Engineer: The target is pyridoxine 5'-phosphate synthase: MSIYLGVNIDHIATIRQARGTHYPSPIEGALLCEQSGADSITLHLREDRRHIQDADVEILREKLTTKMNLEMATTNEMIAIAGKIKPEDCCLVPEKREELTTEGG

The starting nanobody, numbered sequentially, is: QLQLVESGGGLVQAGGSMRLSCAASGSISNDIFGWHRQAPGKQRELVAAIGLKFTNYDDSVKGRFTISRDNTKNTVYLQMNSLKVEDTAVYYCARLRIPGYDVDLYWGQGTQVTVSS

Predicted starting complex, target first:
Amino acid sequence: MSIYLGVNIDHIATIRQARGTHYPSPIEGALLCEQSGADSITLHLREDRRHIQDADVEILREKLTTKMNLEMATTNEMIAIAGKIKPEDCCLVPEKREELTTEGG
Amino acid sequence: QLQLVESGGGLVQAGGSMRLSCAASGSISNDIFGWHRQAPGKQRELVAAIGLKFTNYDDSVKGRFTISRDNTKNTVYLQMNSLKVEDTAVYYCARLRIPGYDVDLYWGQGTQVTVSS
Repeated sequence: MSIYLGVNIDHIATIRQARGTHYPSPIEGALLCEQSGADSITLHLREDRRHIQDADVEILREKLTTKMNLEMATTNEMIAIAGKIKPEDCCLVPEKREELTTEGG
Repeated sequence: QLQLVESGGGLVQAGGSMRLSCAASGSISNDIFGWHRQAPGKQRELVAAIGLKFTNYDDSVKGRFTISRDNTKNTVYLQMNSLKVEDTAVYYCARLRIPGYDVDLYWGQGTQVTVSS
């Protein structure tokens, strides 16, 4: 009956950044998912801020009533951000530097 | 590529009723929908959500608004009863598609609802 539903909003932010606009909003997407039964919201704050921005994390921390899973690299900057934001989960992830070197090393 | 077309807005007296429709392209069976509204000078806010297993409402509309879906017509509705002047806003339909773990968010162009006293 009850299935744990976790969703990742990074792609909404990717589209917003590609357009160079305010839309689509990953905040609005996350809140809609939450109201529709999502148990956790995952977002990745990359060092290069390719999609999710610092403001997205800050606003979501204030607005979410479900769990936040913040993905990040292991850097002093990201550790400091996690300490301020205090997400329910932190997940250490490699940031796609390996993809840039796979063809020729 | 995906289109959402809202309809049903207009002018209504306070205390009245109105039904908004959101016609979506393609099958909506696995999608989440929201009705949002934006009043003049305010941020857009979620009013009602319908997912696969839950519906939810903002406290300001509970008991007055009902969100529903008809998967055979690929349409989502917002029935609005006991309308108040403060319900005046542009109402937007949002569609979330979940093609796996990631989600995609689409918006309609909006429909104006004006509640007069």

Analyst: All structures and binding changes here are computational predictions, not observations.

Engineer: The first step pairs N56Y with V103I. Binder Asn56 hydrogen-bonds to target Gln35's backbone, while Val103 in CDR3 nestles against target Val7, Ile9, Ile12 and Cys33. Would you expect a looser hold?

Analyst: Yes, the predicted hold is far looser, with no reliable placement. Either site may lack room for extra bulk. The starting design remains our template, the best so far.

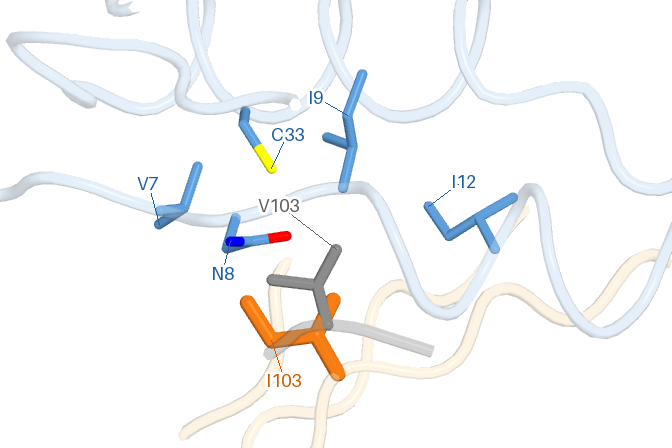
V103I overlaid on the earlier pose, old side chain gray and new orange, with target Val7, Asn8, Ile9, Ile12 and Cys33 blue. Only one of the repeated predictions is pictured each time, with dashes for its possible hydrogen bonds; the discussion ignores those that don't recur across predictions.

Engineer: Phe33 in CDR1 grazes target Leu32, and Ala49 in CDR2 meets target Gln35. True or false: F33I with A49M would favor binding.

Analyst: False; the pair is predicted to disfavor it strongly. No clear complex emerges, and the two effects can't be separated.

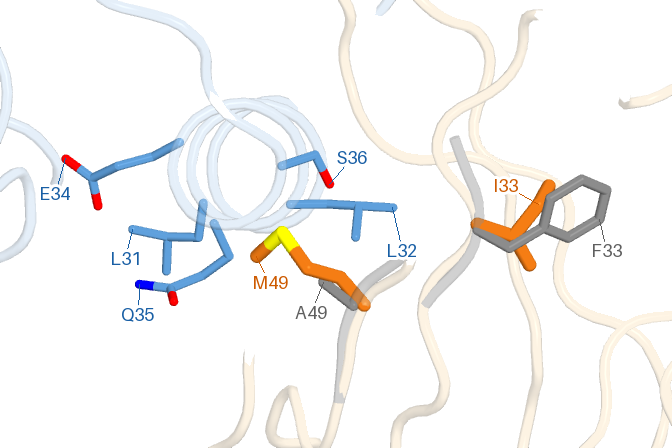
A49M and F33I overlaid on the earlier pose, near target Leu32 and Gln35.

Engineer: Lys53 in CDR2 hydrogen-bonds to target Ile3's backbone. Does K53Y bind better?

Analyst: No, predicted binding is much worse, and the docking is uncertain. Tyrosine may be unable to reproduce lysine's flexible reach.

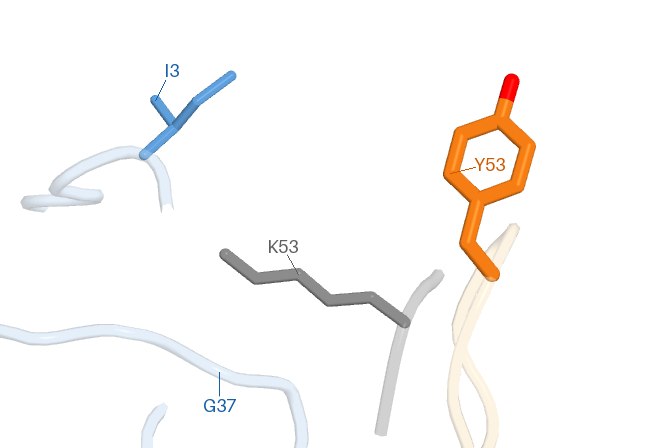
K53Y beside target Ile3 and Gly37.

Engineer: Gly34 in CDR1 brushes target Leu32, and Asp102 in CDR3 rests against target His11. How does G34Y with D102S affect recognition?

Analyst: Modelled recognition suffers badly, leaving no dependable arrangement. A ring replacing glycine could crowd the interface, though D102S may contribute.

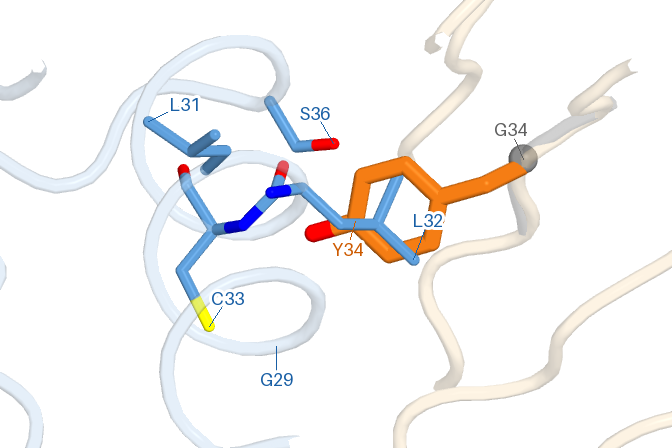
G34Y overlaid on the earlier pose, near target Gly29, Leu32 and Cys33.

Engineer: Leu96 in CDR3 lies against target Leu32 and Cys33. I need a binder at least as good as the template. Does L96W clear that bar?

Analyst: No, it is predicted to fall far short. Its contacts are unresolved, but tryptophan is probably too large to sit against this helix.

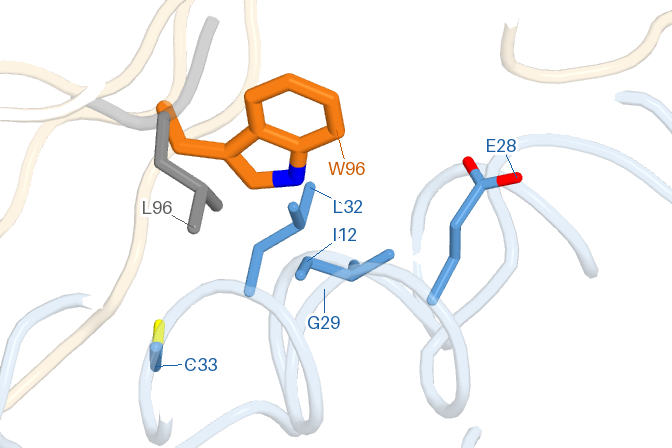
L96W with target Gly29, Leu32 and Cys33.

Engineer: Gly51 in CDR2 just reaches target Ser36. Would you expect G51A to loosen the hold?

Analyst: Yes, greatly, in the prediction. No trustworthy complex results. The loop may need glycine's small size or backbone freedom.

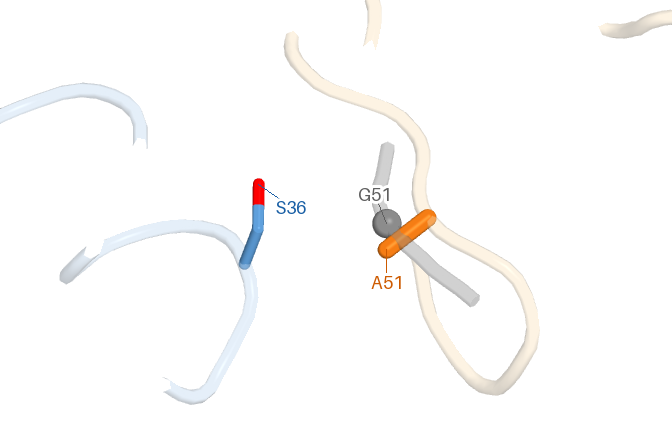
G51A beside target Ser36.

Engineer: Ile32 in CDR1 contacts target Leu32 and Ser36. True or false: I32L would favor binding.

Analyst: False; it is expected to disfavor binding, and placement becomes uncertain. These residues are isomers, so side-chain shape probably matters here.

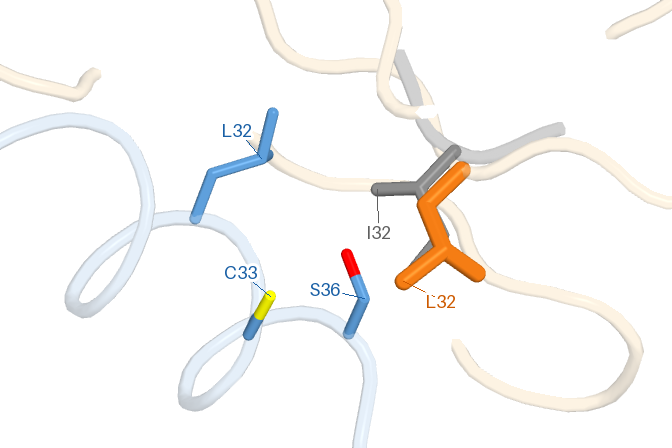
I32L with target Leu32, Cys33 and Ser36.

Engineer: Back to binder Gly51, near target Ser36, and binder Leu96, against target Leu32 and Cys33. Does G51S with L96M bind better?

Analyst: No, predicted binding is worse, without a settled geometry. That fits a preference for glycine at 51, but methionine's share is unknown.

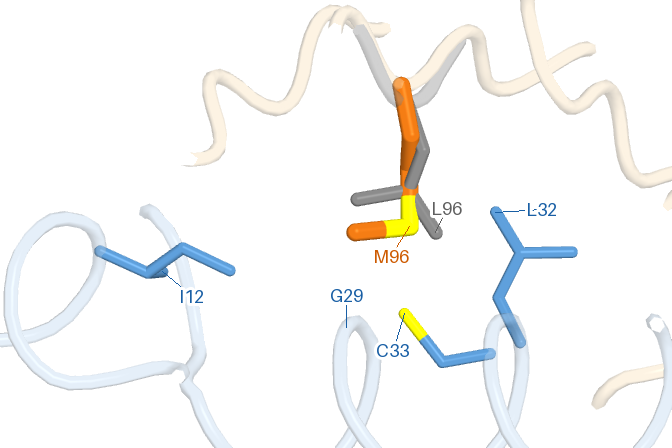
L96M with target Ile12, Gly29, Leu32 and Cys33.

Engineer: Asn56 in CDR2 leans on target Gln35 and hydrogen-bonds to its backbone. What does N56S do to recognition?

Analyst: Predicted recognition is essentially the same. Serine keeps both interactions, suggesting that a small polar side chain suffices. The template retains asparagine.

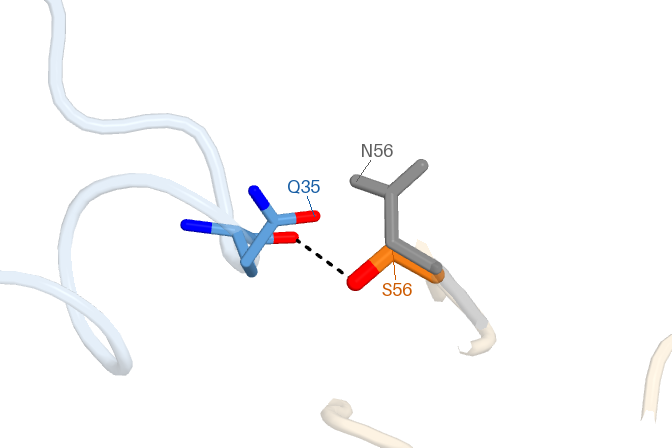
N56S beside target Gln35.

Engineer: Binder Gly34 skims target Leu32, while Leu105 in CDR3 contacts target Ile12, Pro24 and Glu28. Does G34S with L105F at least match the template?

Analyst: No, computed binding falls far short, with no convincing fit. Both substitutions add bulk, so either might cause crowding.

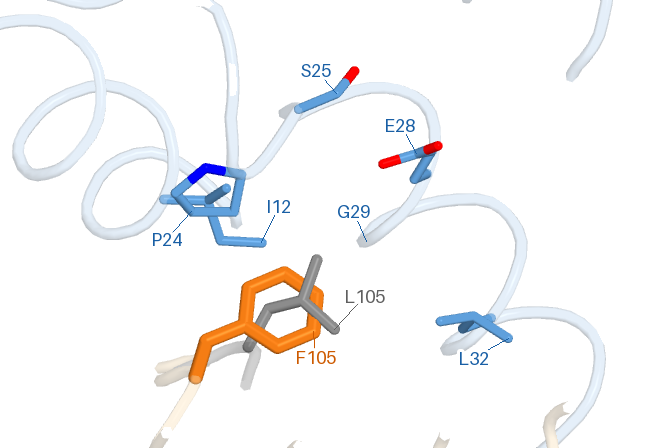
L105F with target Ile12, Pro24 and Glu28.

Engineer: At those same contacts, would you expect G34A with L105V to loosen the hold?

Analyst: Yes, the predicted hold loosens, and the geometry is again unclear. Alanine might crowd the helix, or valine might not reach leucine's partners.

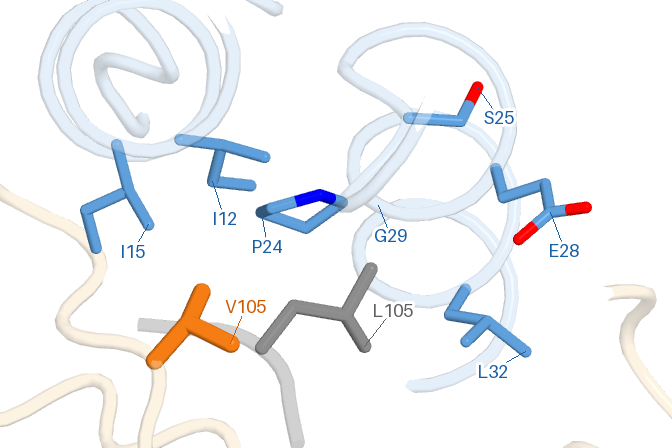
L105V with target Ile12, Pro24 and Glu28.

Engineer: Pro99 in CDR3 has no consistent contact with the target. True or false: P99R would favor binding.

Analyst: True, as predicted, and this variant becomes the template. Arginine finds no lasting partner either, so contacts don't explain the gain. Replacing proline may let the loop settle differently.

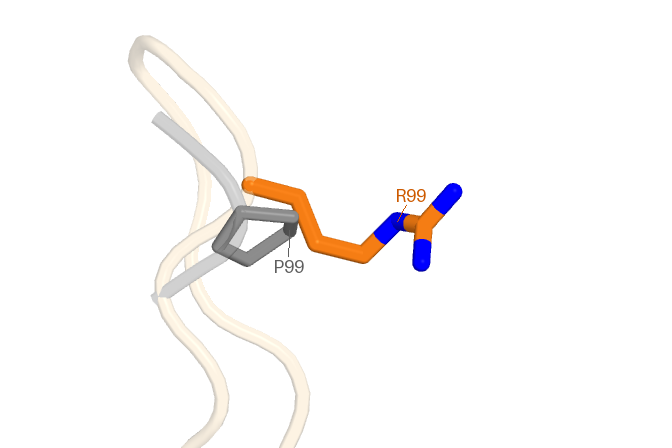
P99R, with no target residue close enough to draw.

Engineer: Binder Ile32 and Leu96 both lie against target Leu32. Does I32L with L96T make this template bind better?

Analyst: No, predicted binding is far worse, with no reliable docking. I32L was already unfavorable alone, and the smaller, polar threonine may sacrifice hydrophobic packing.

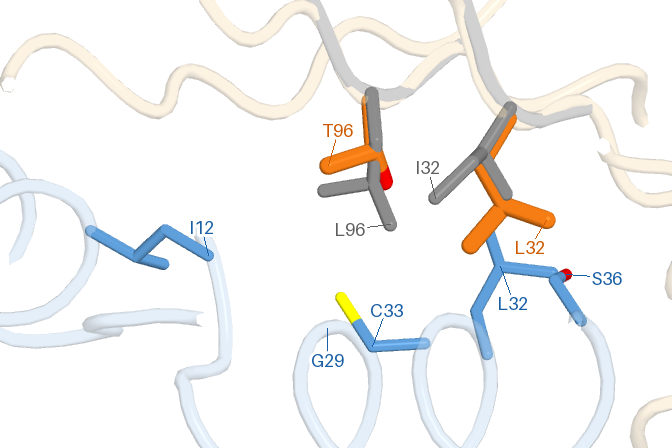
L96T and I32L overlaid on the earlier pose, near target Leu32, Cys33 and Ser36.

Engineer: Binder Phe33 only grazes target Leu32. How does F33M affect recognition?

Analyst: Predicted recognition suffers greatly. Methionine keeps that glancing contact, but binder Leu46 loses its packing against target Leu32. The ring may support the nanobody's binding face, which would also fit the earlier pair containing F33I.

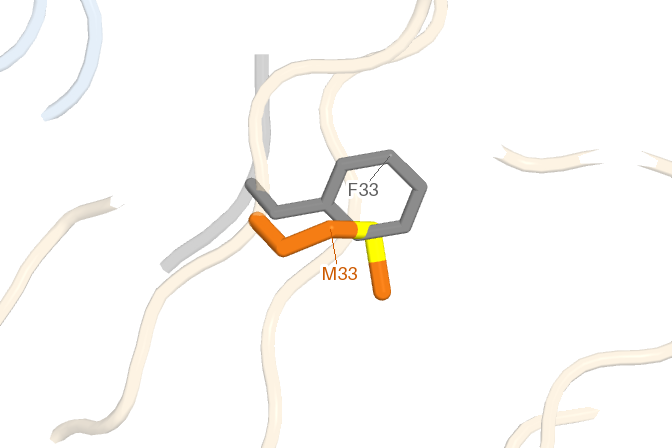
F33M, with no target residue near enough to show.

Engineer: Tyr101 in CDR3 rests against target Asn8. Is Y101S at least as good as the template?

Analyst: Yes, it matches it in predicted binding. Serine only brushes target Asn8, so the ring's packing seems dispensable. The template keeps tyrosine.

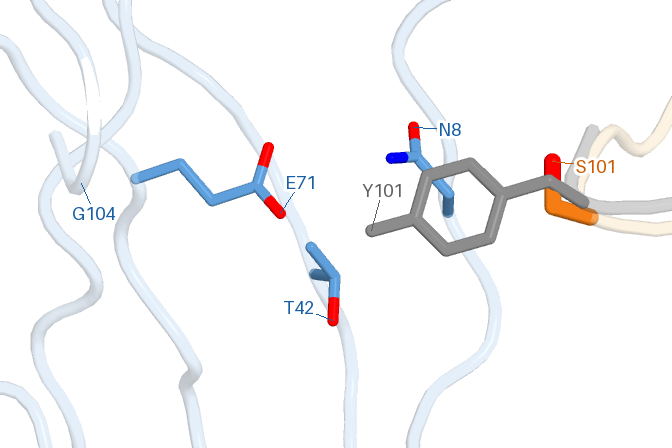
Y101S with target Asn8, Thr42, Glu71 and Gly104.

Engineer: Phe54 in CDR2 covers target Ser36 and Gly37. Would you expect F54Y to loosen the hold?

Analyst: No, the modelled hold is about unchanged, and the template stays. Tyrosine keeps the packing against target Gly37 but not Ser36, suggesting that the latter contact adds little.

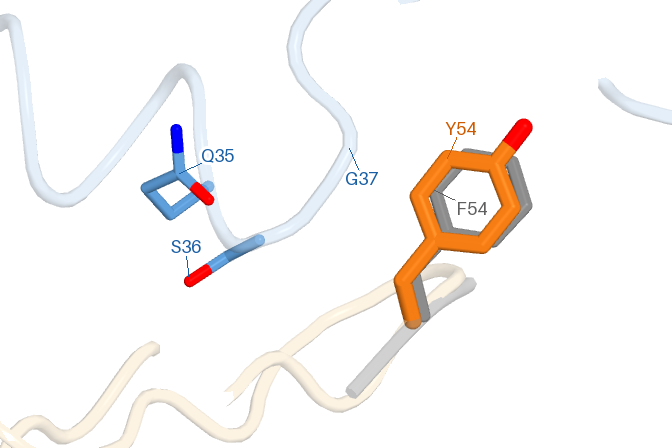
F54Y with target Gln35, Ser36 and Gly37.

Engineer: In this template, binder Val103 sits among target Val7, Ile9 and Ile12. True or false: V103M would favor binding.

Analyst: False; it is predicted to disfavor binding. Methionine contacts target Val7 and Cys33 but loses both isoleucines, and binder Tyr101 stops packing against target Asn8. Compact valine probably fits this hydrophobic patch better, consistent with the pair containing V103I.

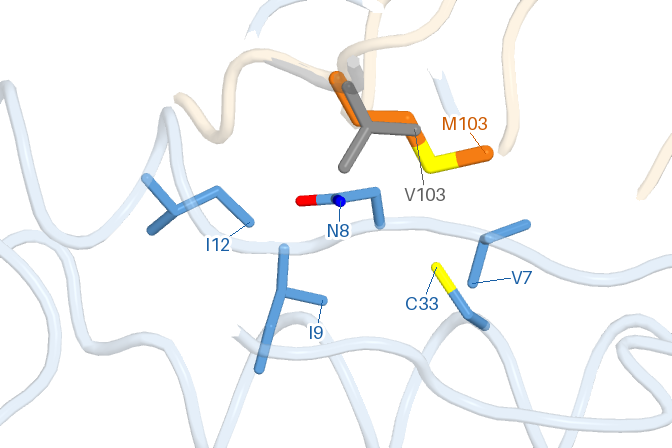
V103M with target Val7, Asn8, Ile9, Ile12 and Cys33.

Engineer: Binder Ile32 meets target Leu32 and Ser36, and binder Phe54 meets target Ser36 and Gly37. Does I32F with F54K bind better?

Analyst: Yes, predicted binding goes up, and both substitutions enter the template. Phe32 contacts target Leu5 and Ser36, Lys54 only skims target Ser36 and Gly37, and framework His36 gains packing against target Leu32. The ring's reach to a hydrophobic strand residue may help, but neither substitution is tested alone.

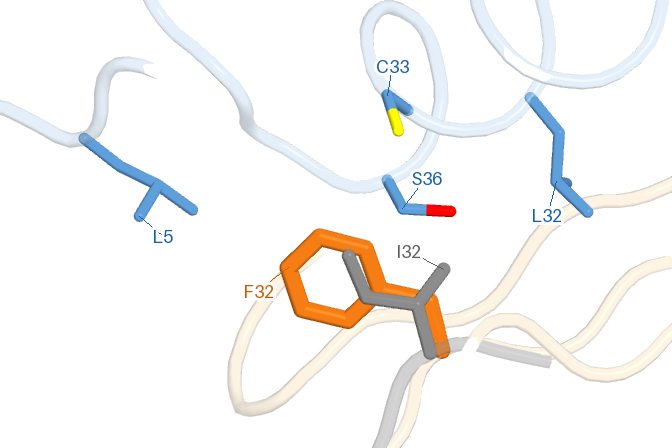
I32F with target Leu5, Leu32, Cys33 and Ser36.

Engineer: Binder Arg99 has no regular target partner, while binder Leu105 contacts target Ile12, Pro24 and Glu28. How does R99P with L105Y affect recognition?

Analyst: Computed recognition suffers severely, so neither is kept. Tyr105 retains those contacts, adds target Gly29 and hydrogen-bonds to target Glu28. However, binder His36 loses target Leu32, and binder Tyr101 loses its packing and backbone hydrogen bond with target Asn8. Tyrosine may shift the interface, but restoring proline also undoes a favorable substitution.

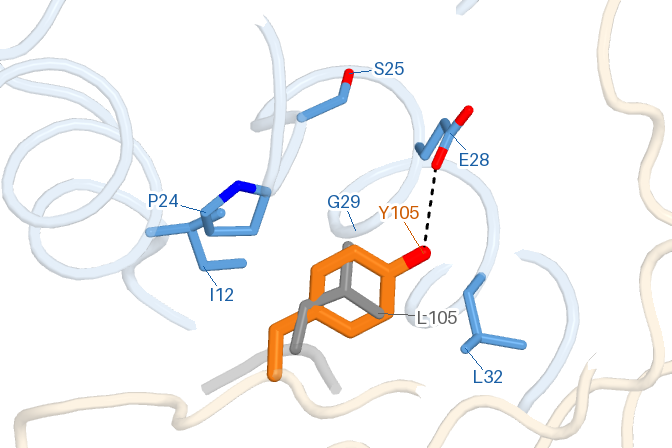
L105Y with target Ile12, Pro24, Glu28 and Gly29.

Engineer: Which design ranks best overall?

Analyst: The one carrying I32F, F54K and P99R. It is predicted to bind far better than the start, with moderate confidence in its interface: QLQLVESGGGLVQAGGSMRLSCAASGSISNDFFGWHRQAPGKQRELVAAIGLKKTNYDDSVKGRFTISRDNTKNTVYLQMNSLKVEDTAVYYCARLRIRGYDVDLYWGQGTQVTVSS

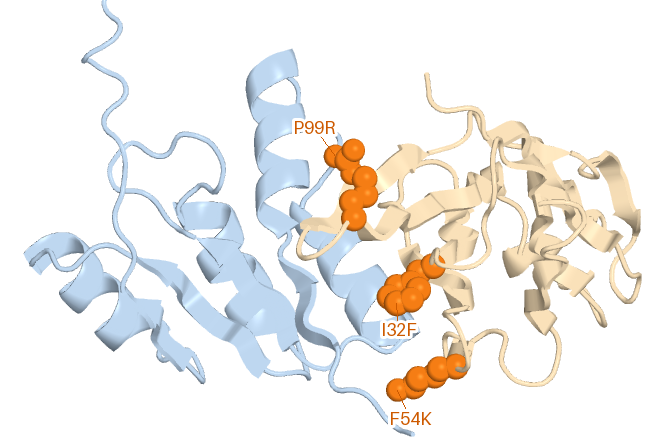
The final complex, target pale blue and binder pale orange, with side chains that differ from the start as orange spheres.

Engineer: What does this target want from a binder?

Analyst: The predictions favor closely fitted hydrophobic side chains: Leu96 against target Leu32 and Cys33, Val103 among target Val7, Ile9 and Ile12, and Leu105 against target Ile12 and Pro24. Framework His36, Leu46 and Trp107 add packing along the target helix running from Glu28 to Gln35.

Polar contacts surround that core. Binder Arg44 forms a salt bridge with target Glu28, binder Asp104 hydrogen-bonds to target His11, and the backbones of binder residues 101 and 103 pair with target Asn8. Either asparagine or serine at 56 can hydrogen-bond to target Gln35.

On the binder, the predictions also favor arginine over proline at 99, and Phe32 together with Lys54. They favor keeping Phe33 and Gly51, and avoiding leucine at 32, tyrosine at 53, tryptophan at 96 and methionine at 103. Enlarging Gly34 or replacing Leu105 also looks unfavorable, though that evidence comes only from paired substitutions.